Designing a minibinder against a bacterial pyridoxamine 5'-phosphate oxidase domain protein

The target is a bacterial protein containing a pyridoxamine 5'-phosphate oxidase N-terminal domain.

Target sequence: MELSPEKIQSILEKEKLLFLGTTNGKYPDNSAVCFAYDENLHLYFGSYSDTLKCKNILQNPYVAVSVGTLQVHGIAKVVQYGSEEYKNKRSIYDKRFPQYASAFEKVNNELYEIFPLVFWNYNPSLGEMNRDELIIDLEYYKSISPYKFHKYDER

The binder is a helical miniprotein of 89 residues.

Starting design: SLYPTEDELRKVVRNYFKDLGLSEDNEDLLVAILKNFPASVVRELENMTIEGFLKYLMRYFRDSDSIVFFAKELLKKAREKGLAGRKGR

Predicted complex (target, then binder):
């Protein structure tokens, strides 16, 4: 069933932690980050660029995300420091986490943006293993959706 | 319920950090962090010193640089107010 943007926003607003999965194709990493979001459902987090998650993103920008019951696949990119874009996107993040703003004074603490490709959310009203979804990138979705979830026989 | 509700967690956080004077933003983040612990840990919070709890957060989430940063900043504030070695209040 189609997952509404309004439902996604309600989940994102209620949660402060995003669980981020990254890989360089060989070595995976998973960690919690404090996240913000914008009206286009892009996600933001701050992180030191010398950490494994950030090294993984540099080599492979595809990331897997969970926020509460929400699952997201996306592409992560650093927001270019010193740009007008950076100033605007920092204001989104700093509004949600003013207590983290001083951490960006370190040059290697960068702002990352996650561009969503697909969202899934568990929907208990649809029974076991049924999920609402919002497809942002259809080509990406088609390449992974046959393998994302086990297909149960239903008679 | 076996697990505290968000409202119950917020009351626990407010009481535990009462003397430190948390902002609403810090309170919200602590509630979100505590949702990731077993209920038994949440129930034992008031038996820990503020420093002990914040160090526990840093160890538990040591791969999360944003949570570690937050815990370090809050610990610095608690030490500046002489509250770090006290059980929460």
């Amino acid at each position: 069933m189609e997952l509404s943007p309004e439902k996604i926003q309600s989940i994102l607003e209620k949660e402060k932690l995003l669980f981020l999965g990254t890989t360089n194709g060989k070595y995976p990493d998973n960690s919690a980050v404090c996240f913000a979001y914008d009206e286009n459902l892009h996600l933001y987090f701050g992180s030191y660029s010398d950490t494994l998650k950030c090294k993984n993103i540099l080599q492979n920008p595809y990331v897997a995300v969970s926020v509460g019951t929400l699952q997201v696949h996306g592409i992560a990119k650093v927001v270019q420091y010193g740009s007008e874009e950076y100033k605007n996107k920092r204001s989104i993040y700093d509004k949600r986490f003013p207590q983290y703003a001083s951490a960006f004074e370190k040059v290697n603490n960068e702002l990352y943006e996650i561009f969503p490709l697909v969202f899934w959310n568990y929907n208990p009203s649809l029974g076991e293993m049924n999920r609402d979804e919002l497809i942002i990138d259809l080509e990406y979705y088609k390449s992974i959706s046959p393998y994302k979830f086990h297909k149960y026989d239903e008679r | 319920s076996l697990y505290p509700t968000e409202d119950e967690l917020r009351k626990v956080v407010r009481n535990y950090f009462k003397d430190l004077g948390l902002s609403e933003d810090n309170e919200d983040l602590l509630v979100a962090i505590l949702k990731n612990f077993p209920a038994s840990v949440v129930r034992e919070l008031e038996n820990m010193t503020i420093e002990g709890f914040l160090k526990y957060l840093m160890r538990y989430f040591r791969d999360s640089d944003s949570i570690v940063f937050f815990a370090k900043e809050l610990l610095k504030k608690a030490r500046e107010k002489g509250l770090a070695g006290r059980k929460g209040r």

The site on the target is built around strands bearing L17, F19, S31 to C34 and G46 to Y48. Loop residues E15, K16 and T51 and the helical K53 border these strands, along with a mostly helical stretch that includes P98, Q99, Y100 and A103.

The starting binder engages this surface mainly through helices 2 and 5. From helix 2, its D25, N26, L29, A32 and K35 meet the target's P98, Q99, C34, K16 and E15, respectively. From helix 5, its D65, S66, I67 and F69 face the strands, K53, Y100 and A103.

All complexes here are modeled, so every structure and binding outcome is a prediction rather than a measurement. Each design is compared with the reference, the best design up to that point, and every replacement is in the binder.

1. The first design combines N26→L, D65→N and S66→N, and it ranks far lower than the starting reference. In the reference, the binder's N26 hydrogen-bonds to target Q99. Binder D65 forms a salt bridge with target K53 and hydrogen-bonds to S47 and the Y48 backbone, while binder S66 bonds to the target's C34 backbone and rests against Y100. Leucine cannot make the side-chain bond at 26, and asparagine removes the charge at 65. The variant has no reliable docked position, and the loss cannot be assigned to any one replacement.

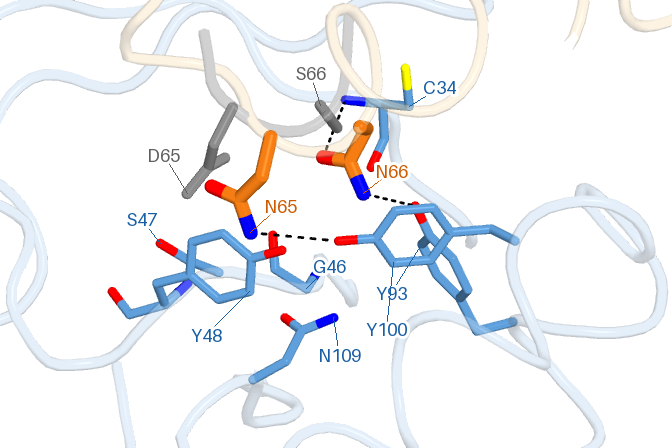
D65→N and S66→N are shown near target C34, S47, Y48 and Y100, with old side chains in gray, new ones in orange and target residues in blue. Only one of the repeated predictions is pictured each time, with dashes for its possible hydrogen bonds; some don't hold up in repeat predictions, and the text doesn't count them.

2. With D65→S alone, computed binding goes down. The aspartate at the start of helix 5 lies against target S47 and Y48, where its carboxylate can accept hydrogen bonds while pairing with K53. Serine can still hydrogen-bond, but it is shorter and neutral, so it probably cannot do both jobs. The model no longer settles on a binding arrangement.

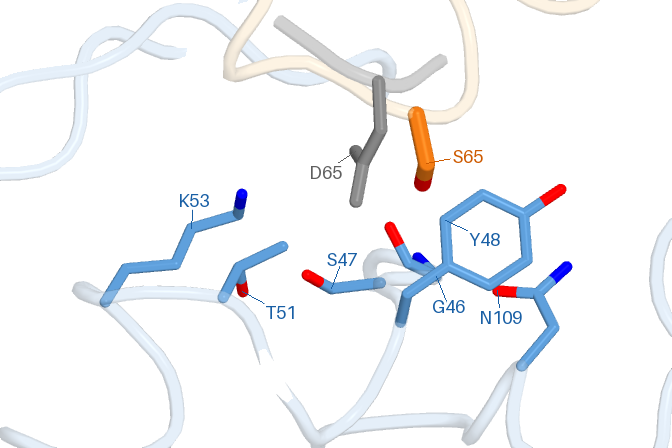
D65→S is shown among target S47, Y48, T51 and K53.

3. D65→Q also scores below the reference. Glutamine offers a polar amide on a longer, more flexible arm, with no negative charge for target K53. Its placement is unknown because the modeled complex is uncertain, but polarity alone does not seem to substitute for aspartate beside target S47 and Y48.

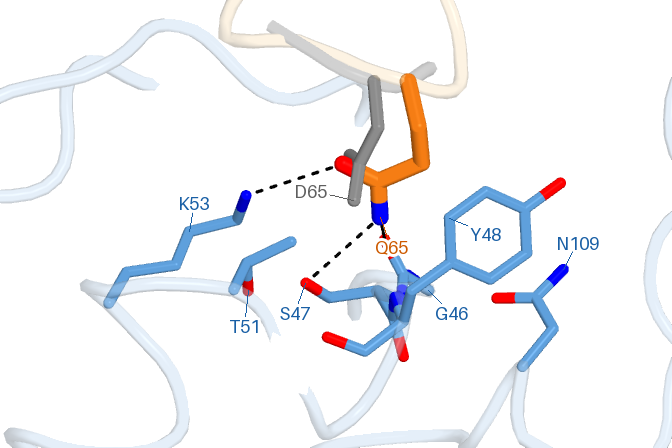
D65→Q is shown beside target S47, Y48 and K53.

4. Reversing the charge with D65→K brings a large predicted loss. The aspartate's salt-bridge partner is target K53, so this replacement would set one lysine against another, and an ammonium group cannot accept hydrogen bonds as the carboxylate does. Repulsion and extra length plausibly add to the cost of losing those interactions. No convincing complex emerges.

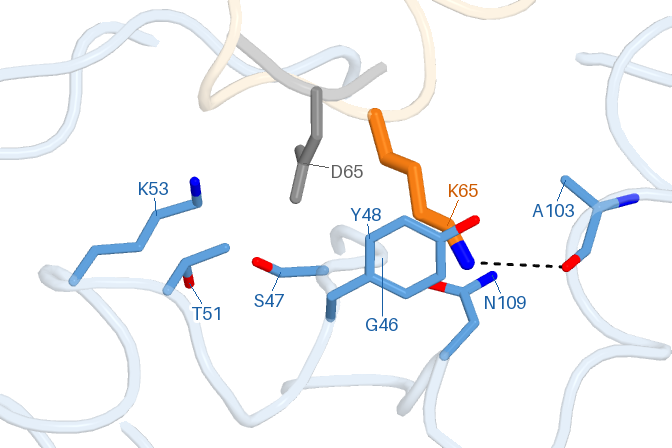
D65→K is shown with target S47, Y48, T51 and K53.

5. The design carrying L29→Q is predicted to bind much worse. In the reference, this helix 2 leucine sits against target C34, a small and fairly nonpolar side chain. Glutamine is of broadly similar size, but burying its amide would cost hydrogen bonds to water that this surface probably cannot repay. The binder's placement becomes uncertain.

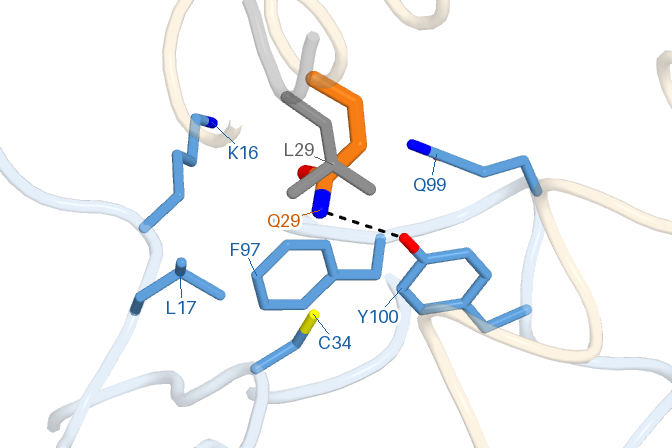
L29→Q is shown near target L17, C34, F97 and Y100.

6. L29→I ranks lower, too. Isoleucine keeps leucine's volume and hydrophobicity but branches closer to the backbone, which changes its reach and suits a helix somewhat less well. The loss is milder than with glutamine, yet the docking is again unreliable. The contact with target C34 therefore seems to depend on shape as well as nonpolar character.

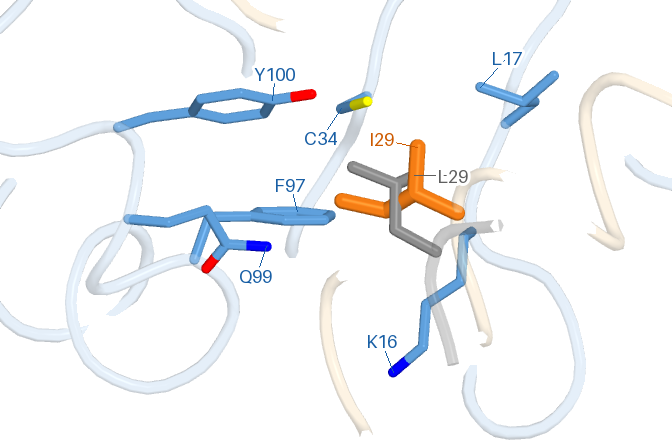
L29→I is shown near target K16, L17, C34 and Y100.

7. Making L29→I, I33→M and F69→K together sends computed binding far down. In the reference, binder L29 covers target C34, binder I33 only grazes target L17, and the ring of binder F69 lies against target Y100 and A103. The model cannot place this variant with confidence. Since L29→I alone costs less, the other replacements probably add to the damage. A charged lysine in place of the ring is a reasonable suspect, but its effect cannot be separated from the methionine's.

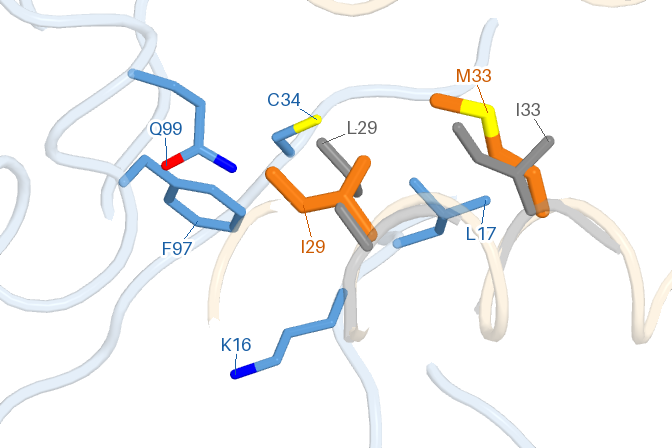
L29→I and I33→M are shown near target K16, L17 and C34, with the variant laid onto the earlier design's pose.

8. For L29→G, the result is a large predicted loss. Glycine removes the side chain that covers target C34 and also tends to destabilize a helix. Either effect could explain why no well-defined complex appears, and both fit the idea that this position needs a nonpolar side chain of the proper shape.

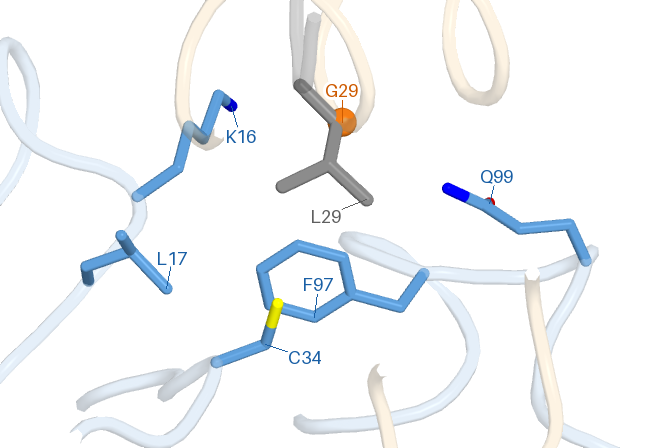
L29→G is shown opposite target L17, C34 and F97.

9. D65→G scores far below the reference. Without a side chain, the position has nothing to pair with target K53 or to fit against S47 and Y48, and the start of helix 5 may become more flexible. The binding arrangement is left unresolved. Taken with serine, glutamine and lysine, this suggests that the site favors a compact, negatively charged hydrogen-bond acceptor.

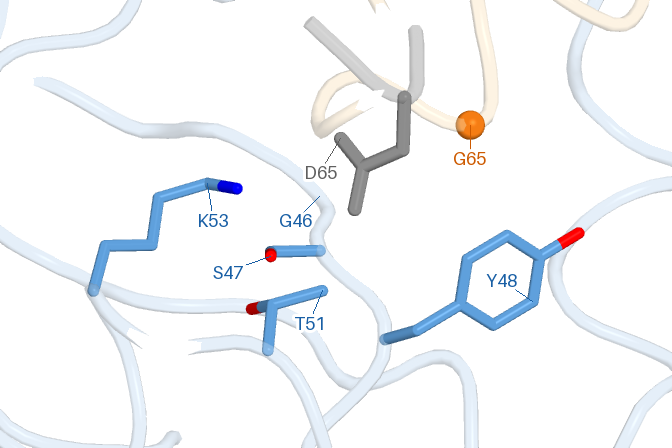
D65→G is shown beside target G46, S47, Y48 and K53.

10. A design with D63→N, I67→D and F69→I is predicted to bind far worse. The binder's loop residue D63 makes only marginal contact with target S31 and K53 in the reference, whereas its I67 rests on target L17 and its F69 on Y100 and A103. Aspartate at 67 would put a charge against a leucine, and isoleucine at 69 gives up a flat aromatic face. Both are plausible liabilities, but neither is tested alone, and there is no dependable model of the complex to inspect.

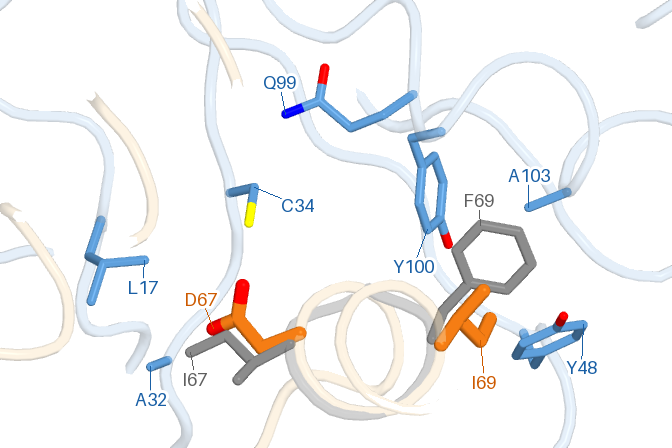
F69→I and I67→D are shown near target L17, Y100 and A103, with the variant laid onto the earlier design's pose.

11. With D25→N, computed binding goes up. This helix 2 residue lies against target P98 both before and after the replacement, so the contacts do not explain the gain. One possibility is that a neutral amide is easier than a carboxylate to shield from water beside a proline ring. N25 is carried forward in the new reference.

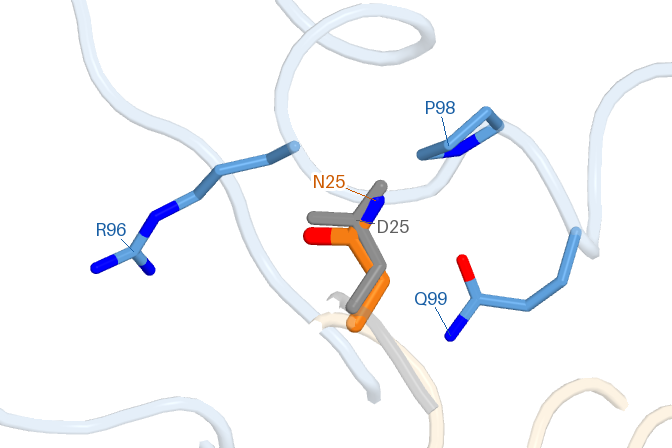
D25→N is shown near target R96, P98 and Q99.

12. The F69→W design ranks higher than that reference. Tryptophan meets the same target residues as phenylalanine, Y100 and A103, and its larger ring probably covers them more fully. The surrounding interface also adjusts. Binder L29 now reaches target Y100, binder D65 touches target T51, and the backbone of binder S66 hydrogen-bonds to Y100. In exchange, the binder loses the hydrogen bonds from its N26 to target Q99 and from its S66 to the target C34 backbone, along with the contact between its D28 and target K16. The net effect looks like a closer fit around Y100, and the reference now carries N25 and W69.

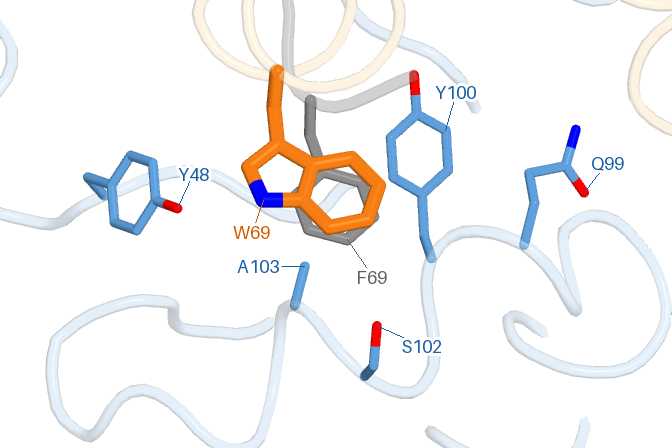
F69→W is shown with target Y48, Y100, S102 and A103.

13. Replacing the binder's alanine in A32→N gives a predicted loss. The alanine, on helix 2, sits against target K16. Asparagine keeps that contact and adds a hydrogen bond to the K16 backbone, while binder N36 gains a contact with target F19. The added contacts do not account for the lower rank. Perhaps the new bond fails to repay the cost of taking an amide out of water, or of losing alanine's strong preference for a helix. The alanine stays.

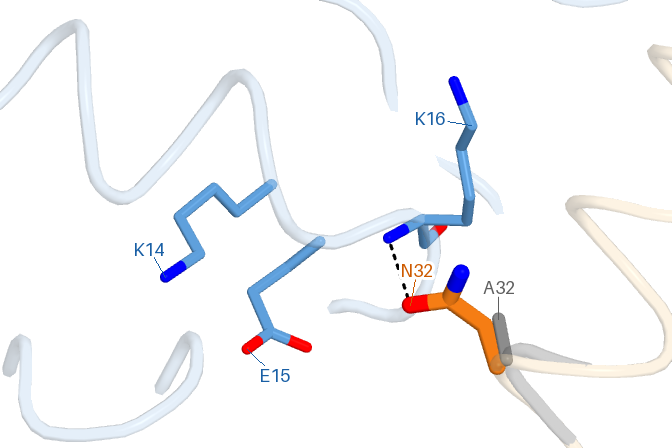
The binder's A32→N is shown beside target K14, E15 and K16.

14. N26→S leaves computed binding essentially unchanged. In the current reference, the binder's N26 has already lost its hydrogen bond to target Q99 and only brushes that residue, and serine does the same. With so little contact at stake, either small polar side chain appears adequate. The reference keeps N26.

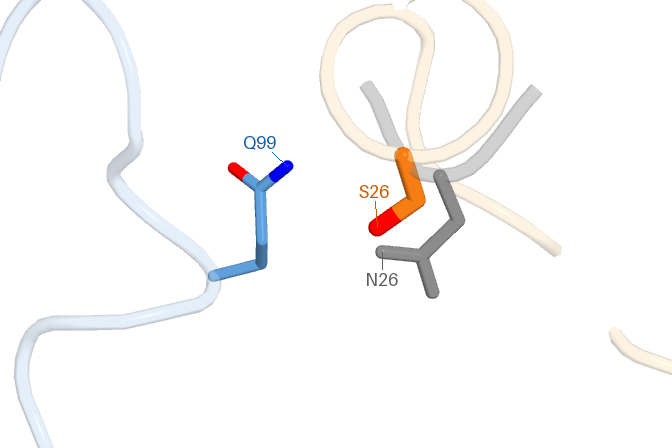
N26→S is shown next to target Q99.

15. With L29→D, the design ranks far lower. The leucine now lies against both C34 and Y100 of the target, and aspartate would bring a short, charged side chain into that largely nonpolar contact. The likely cost is poorer packing together with a buried charge, in keeping with the earlier replacements here. The model finds no trustworthy placement for the binder.

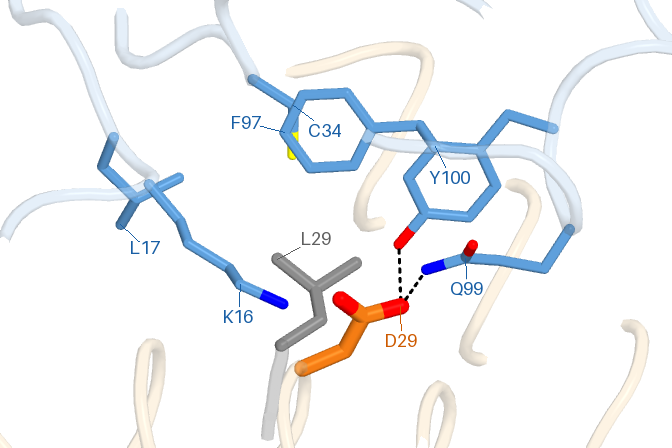
L29→D is shown near target L17, C34, F97 and Y100.

16. The combination of N26→S, V41→T and S66→D scores above the reference. Binder residue 26 still only skims target Q99, and residue 41, on helix 3, has no persistent target contact as valine or threonine. At 66, aspartate keeps the serine's packing and backbone hydrogen bond with target Y100, and it adds packing against target C34 and a hydrogen bond to that residue's backbone. Nearby, the backbone of binder D63 gains a hydrogen bond to target K53, while binder S64 stops packing against target A32. A carboxylate is a good acceptor for a backbone NH, and N26→S is neutral alone, so S66→D is the likeliest contributor. It is not tested apart from V41→T, however, and the credit belongs to the set. All three replacements are kept.

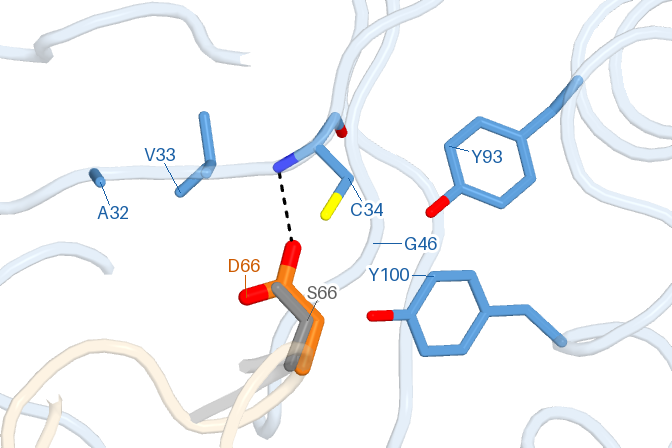
S66→D is shown among target A32, V33, C34, Y93 and Y100.

Design 16 is the best overall. It carries D25→N, N26→S, V41→T, S66→D and F69→W, has a confidently modeled interface, and is predicted to bind far better than the starting design.

Final design: SLYPTEDELRKVVRNYFKDLGLSENSEDLLVAILKNFPASTVRELENMTIEGFLKYLMRYFRDSDDIVWFAKELLKKAREKGLAGRKGR

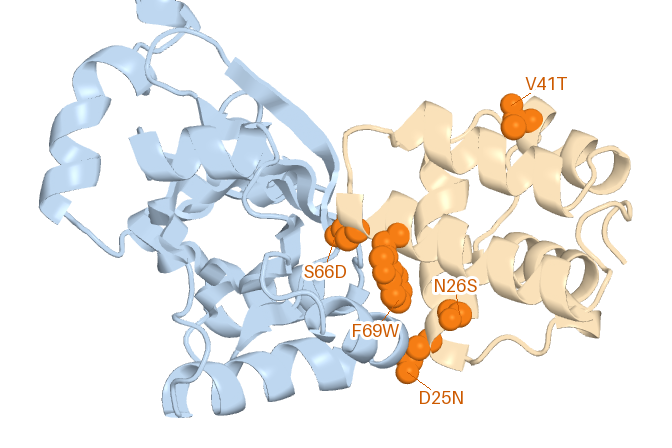
The final complex is shown with the target in pale blue, the binder in pale orange and the side chains that differ from the start as orange spheres.

The predictions favor a binder that combines precise polar contacts along the target's strands with nonpolar packing around its C34 and Y100. The clearest preferences are aspartate at binder position 65, facing target S47, Y48 and K53, and leucine at binder position 29, against target C34 and Y100. Every alternative tried at either position ranks lower, including the closely related isoleucine at 29. A large aromatic residue suits binder position 69, with tryptophan preferred to phenylalanine over target Y100 and A103, and neutral asparagine is preferred to aspartate at binder position 25, beside target P98.

With less direct support, the predictions favor aspartate at binder position 66, bonding to the target C34 backbone, and a hydrophobic residue at binder position 67, against target L17. Alanine does better than asparagine at binder position 32 despite making less contact, while position 26 accepts asparagine or serine. The changes to avoid are removing or reversing the charge at 65, making 29 polar or stripping its side chain, and probably giving up the aromatic ring at 69.